Interviewer: What is the target?

Designer: The ATPase of a nitrate/sulfonate/bicarbonate ABC transporter, or possibly one domain of it. The binder is a helical miniprotein of 73 residues. All structures and binding outcomes here are computed, not measured.

Interviewer: The target sequence is: MNTSLGAAAPTGAIVIDQVSKTFDRGDDVVRALVDVNLTFQEGTFVTLFGPSGCGKTTLLRILAGLEEMTAGTVSLFGETPAQAARAKNVAWVPQSAALLPWLSIRSNILLSQFVNRAADRMPAGDRKRIPEDPDKVLAELGLADFAHARPAQLSGGMRQRAAIARGFVQGAPLMLMDEPFSALDELTREAIRLRLLDVWEKNRKTVVFVTHSAPEAVLLSDKVVVMTPRPGRVHRVVDIDLPRPRSRAILESAAFIDKVREVQSILREGWEADE

The starting binder is: MTNYEKFEKFLEKQAEKLKKIIKKGDNTEEVRKKLIKFSFEVFESAIIKFGLTDSQILIILMELNRYFYKKLR

Folding the sequences together gives this model.
């Protein structure tokens, strides 16, 4: 018998329970997600992995409070997505850097101090956001010399690092990252991933990361959630048992290469079974 | 009209105001000051009308950036 149902609400976990999402466009119905069930603990780096259109971005936006689910429930450390978003307890890093062109990079990453100030006065719940020092985060992401630059003076890779810095500076217990490196060339992506790991290792926040890249998923994650093609379902949750901290050297290791192949194989299983 | 549709319409109107600010400016610093002021007005209006969160403000930024590059026309 499962006695956990009589226990206190799970405040140290993210619980996605029977979540479905359907879009009704009048002349057709798109089922983006069907019966998604996932649970993971505080401090876990989780990646949603799957092909384009599998609903991974839709699920991320539901967690961010940007999209309403059609069915099911979500608990983010005991809060609904809407509650967590209002409390500044979720930091969202969109695919586009979304930087205000006429502000310096430093001003851009401090955005959370200028908006939604009602949340700064709310009583703390079970989890309290702890804003980070913007200059420290910029230095960790290799942007210290560009704090006073404007977005137009940065490369695409530097703009994405600034968007990531903005997410960390907010200090939320949950970070959501939506294909943040997809528009960048491979060498730039590799360097940014390694910097992201360095920053994350110092404050192991809970992360939900979306990608279609198996090497990216394996490098970054403790768990990889392999999604089926639309309608998106959880096919498998893969534990990534590679040791941390992970450095450039791991990329050439047999263990890393074998895990990437395993994750790719599991993706193909989900596609073939769905046929 | 859904809140998302109202929000999208709001963004389109702000993009048109942005375009006018860029056309009226005679020098880079004057335009920059007007854009900073405009940005605070957009955020304040969005908070009042929609009760926006930090993530929803990022959506505003994405949409304004899209219209920003149309200033060349």

Where do they meet?

Designer: Mainly along the binder's second and third helices. They cover the target's strand residue Trp92, nearby Leu66, the loop from Pro94 to Leu103, and the stretch from Leu111 to Asn116.

Interviewer: The first round is S55N, where the binder's serine rests against target Leu66 and Trp92. Is predicted binding preserved?

Designer: Preserved and greatly improved, according to the predictions. Asn55 keeps both contacts and hydrogen-bonds to the backbone of target Ala64 and Val90. Its longer amide probably reaches groups that serine cannot. This becomes the current lead.

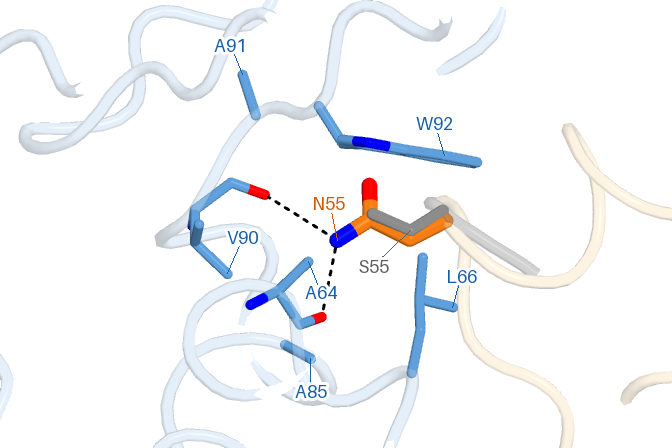
S55N beside target Ala64, Leu66, Val90 and Trp92, with the old side chain gray, the new one orange and target residues blue. Dashes in these pictures mark polar contacts in a single prediction; the text goes by what most predictions agree on, which may be fewer bonds.

Interviewer: Binder Phe68 lies against target Pro101 and Trp102. Could F68H boost binding?

Designer: No, predicted binding stays level. Histidine touches the same pair, suggesting that another flat ring can serve here.

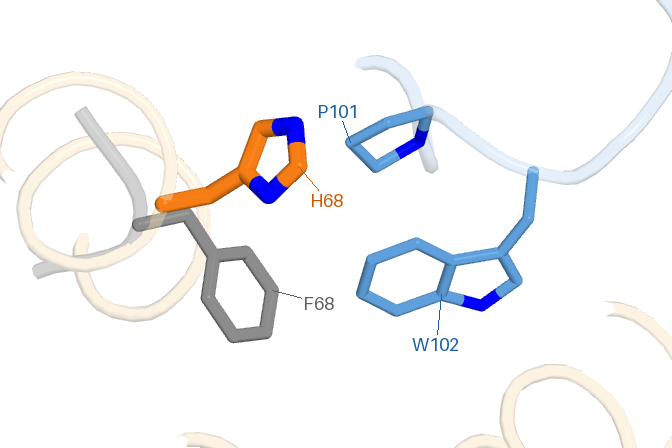
F68H with target Pro101 and Trp102.

Interviewer: What happens with N55T+L58W? Binder Asn55 makes those backbone bonds, and Leu58 touches target Trp92.

Designer: Predicted binding deteriorates sharply, and no reliable bound arrangement emerges. Threonine may be too short for the bonds, or tryptophan too bulky, but their effects can't be separated.

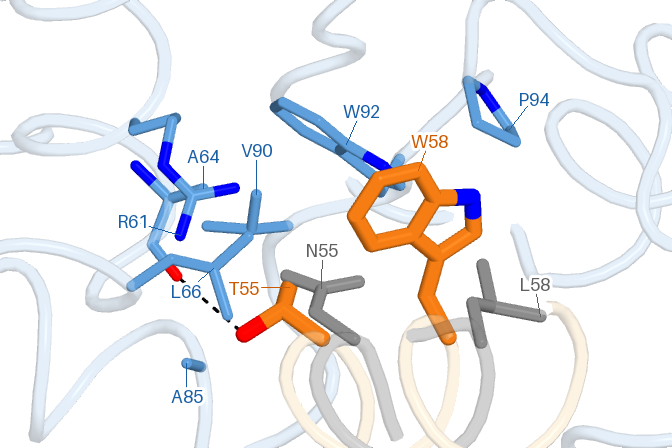
N55T+L58W with target Ala64, Leu66, Val90, Trp92 and Pro94.

Interviewer: Binder Arg32, in the second helix, sits near the like charge of target Arg150. Is R32W an upgrade?

Designer: No, it's predicted to be a sideways move. Tryptophan removes the charge pairing and leans on target Trp102 and Arg150. The contacts don't explain why that brings no gain.

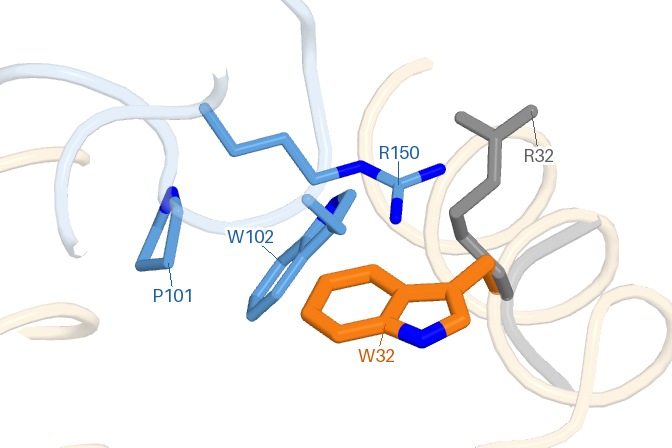
R32W with target Pro101, Trp102 and Arg150.

Interviewer: Does N55M+Q56M represent an improvement? It replaces the binder's hydrogen-bonding Asn55 and its neighbor Gln56, which touches target Leu66.

Designer: No, a large predicted regression. Met55 contacts target Ala64, Leu66 and Trp92 without the backbone bonds, while Met56 finds no lasting partner. The missing bonds are a plausible cause, though both substitutions may contribute.

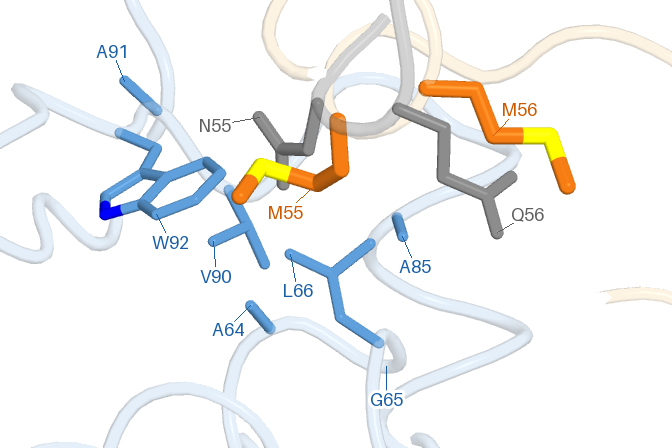
N55M+Q56M with target Ala64, Leu66, Val90 and Trp92.

Interviewer: D54E+N55M replaces binder Asn55 along with Asp54, which touches target Lys88 and hydrogen-bonds to target Asn116. Is binding preserved?

Designer: No, it's predicted to fall steeply. Glu54 keeps the bond and adds a salt bridge to target Lys88, but Met55 again lacks the backbone bonds. The binder shifts, and its Leu35 loses hold of target Trp102. Every variant replacing the asparagine is predicted to fare much worse, which points to that residue without isolating it.

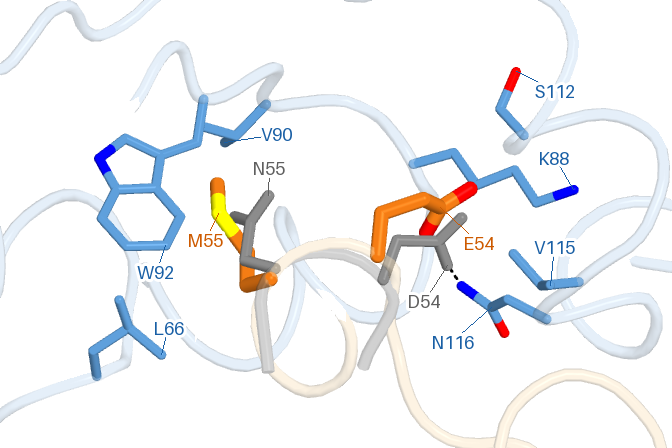
D54E+N55M with target Leu66, Lys88, Trp92 and Asn116.

Interviewer: Binder Ser39, in the second helix, touches target Leu100 and Trp102, hydrogen-bonding to the latter. Could S39G boost binding?

Designer: No, it's predicted to reduce binding. Glycine only grazes that tryptophan, and binder Leu35 loses its backbone bond and packing there too. The serine hydroxyl probably helps anchor this loop, and glycine may also loosen the helix.

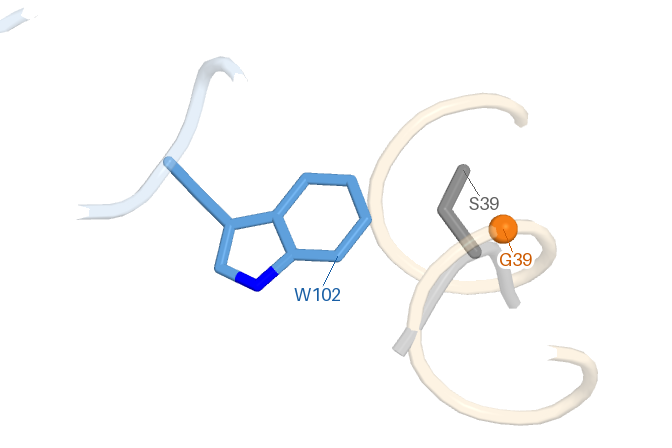
S39G with target Trp102, the old binder laid onto the new pose.

Interviewer: Binder Asn65, in the third helix, hydrogen-bonds to the backbone of target Leu99. What happens with N65A?

Designer: Predicted binding deteriorates. Alanine makes no consistent contact, and binder Leu35 again parts from target Trp102. A methyl group cannot replace the amide's bond, which apparently helps hold the binder along the loop.

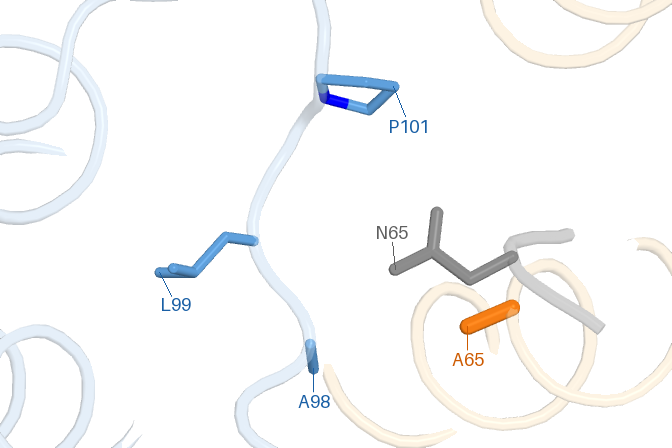
N65A with target Ala98, Leu99 and Pro101.

Interviewer: Is D54G an upgrade? It removes the binder aspartate that meets target Lys88 and Asn116.

Designer: No, a predicted downgrade. Glycine holds on to neither. An acidic side chain probably suits this spot because it can accept a hydrogen bond while sitting beside a positive charge.

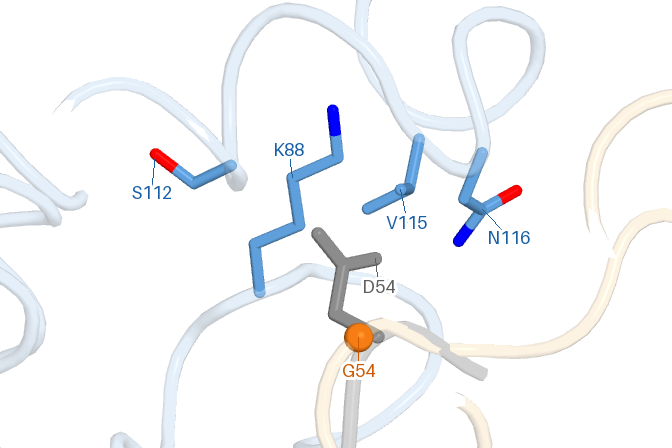
D54G with target Lys88, Ser112, Val115 and Asn116.

Interviewer: Binder Leu61 touches target Ala98 and Leu100, and Phe68 covers target Pro101 and Trp102. Does L61M+F68Y represent an improvement?

Designer: Yes, a predicted improvement, and it becomes the current lead. Met61 contacts target Leu100 and Leu111, while Tyr68 keeps the same ring partners. Binder Ile57 and Leu58 also reach target Leu111, although binder Phe40 loses it. Flexible methionine may fit this hydrophobic patch better, but neither substitution can be credited alone.

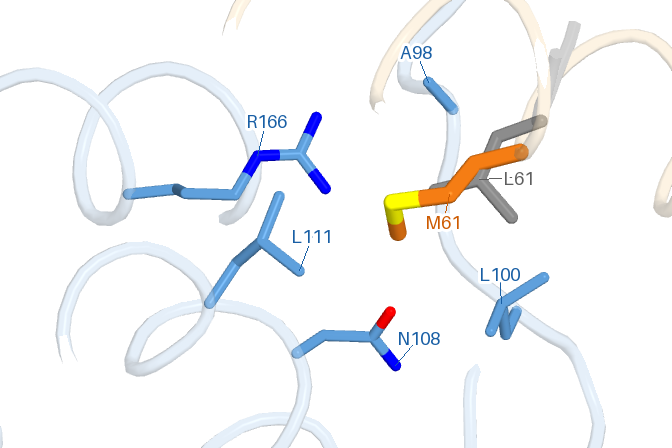
L61M with target Ala98, Leu100, Leu111 and Arg166.

Interviewer: Binder Ile59 nestles against target Leu66 and Trp92. Is binding preserved with I59G?

Designer: No, it's predicted to be reduced. Glycine scarcely reaches the tryptophan. New hydrogen bonds appear, from binder Gly51 to target Arg86 and from binder Asn55 to target Val90, but they apparently cannot repay the lost hydrophobic bulk.

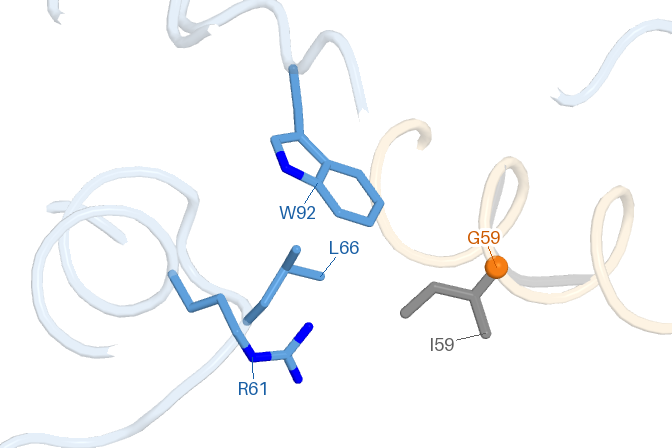
I59G with target Arg61, Leu66 and Trp92.

Interviewer: Neither binder Glu8, in the first helix, nor Leu52, in the loop before the third, steadily touches the target. Could E8K+L52A boost binding?

Designer: Yes, it's predicted to, and both join the current lead. Lys8 still has no steady partner, but the Ala52 backbone hydrogen-bonds to target Asn116, and binder Ile36 gains contact with target Trp102. A smaller side chain may let the loop settle, though the charge reversal could also contribute.

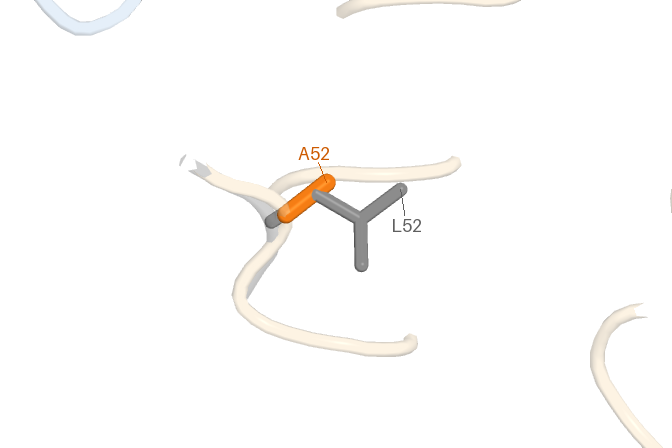
L52A, with no target residue close enough to be drawn.

Interviewer: What happens with T53S+L58V? Binder Thr53 touches target Ala85 and Arg86, while Leu58 now meets target Trp92, Leu111 and Arg166.

Designer: Binding is expected to stay level, so the current lead stands. Ser53 keeps only the alanine contact, and Val58 touches target Trp92 and Pro94. Binder Asn55 gains a bond to the backbone of target Trp92, perhaps offsetting the lost packing.

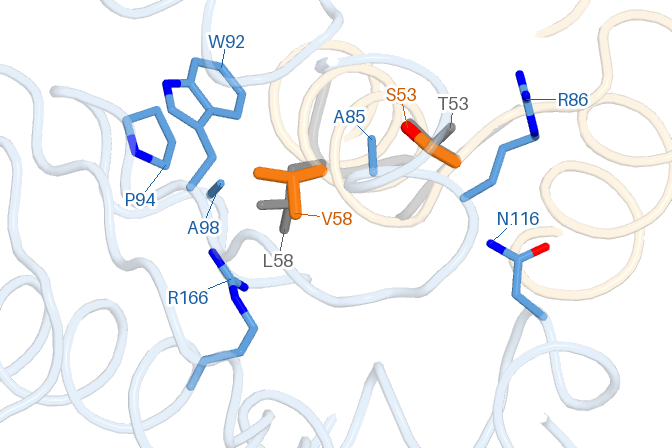
T53S+L58V with target Ala85, Arg86, Trp92, Pro94 and Arg166.

Interviewer: Is K34R+S45E an upgrade? Both positions are in the binder's second helix, without steady target contacts.

Designer: No, a predicted sideways move. Neither new side chain engages the target, which is probably why little changes.

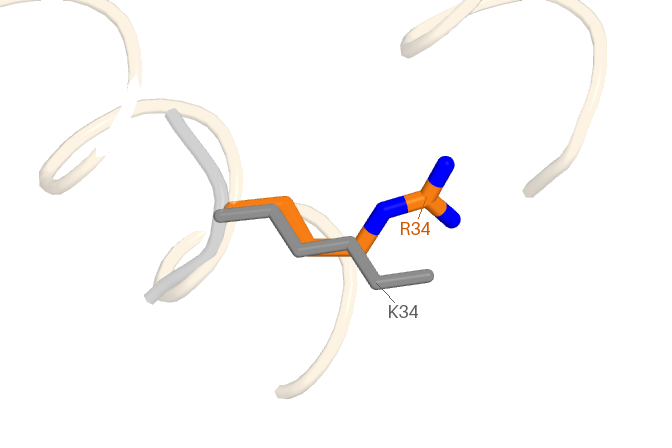
K34R, with no target residue close enough to be drawn.

Interviewer: Which design comes out best?

Designer: The one carrying E8K+L52A+S55N+L61M+F68Y. It has a confidently modelled interface and far better predicted binding than the start.

Its sequence is: MTNYEKFKKFLEKQAEKLKKIIKKGDNTEEVRKKLIKFSFEVFESAIIKFGATDNQILIIMMELNRYYYKKLR

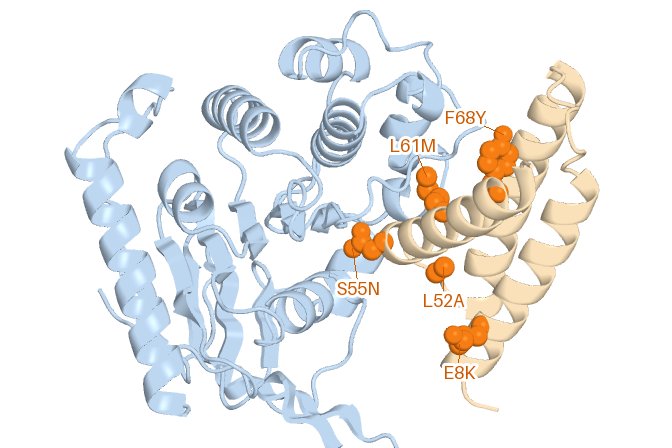
The final complex, with the target pale blue, the binder pale orange and side chains that differ from the start as orange spheres.

Interviewer: So what does this target want from a binder?

Designer: The predictions favor well-placed polar anchors around a hydrophobic center. The binder's anchors are Asn55 for the target backbone at Ala64, Asn65 for the backbone at Leu99, Ser39 for target Trp102, and Asp54 for target Lys88 and Asn116.

Between them, the predictions favor hydrophobic bulk at binder position 59 against target Leu66 and Trp92, and a ring at 68 over target Pro101 and Trp102. Methionine at 61 and alanine at 52 look useful, though each is supported only as part of a pair.

They disfavor trimming the anchors or Ile59 to glycine or alanine, and the combinations that put methionine or threonine at 55, including the one with tryptophan at 58. Extra contacts alone, as with tryptophan at 32, need not improve predicted binding.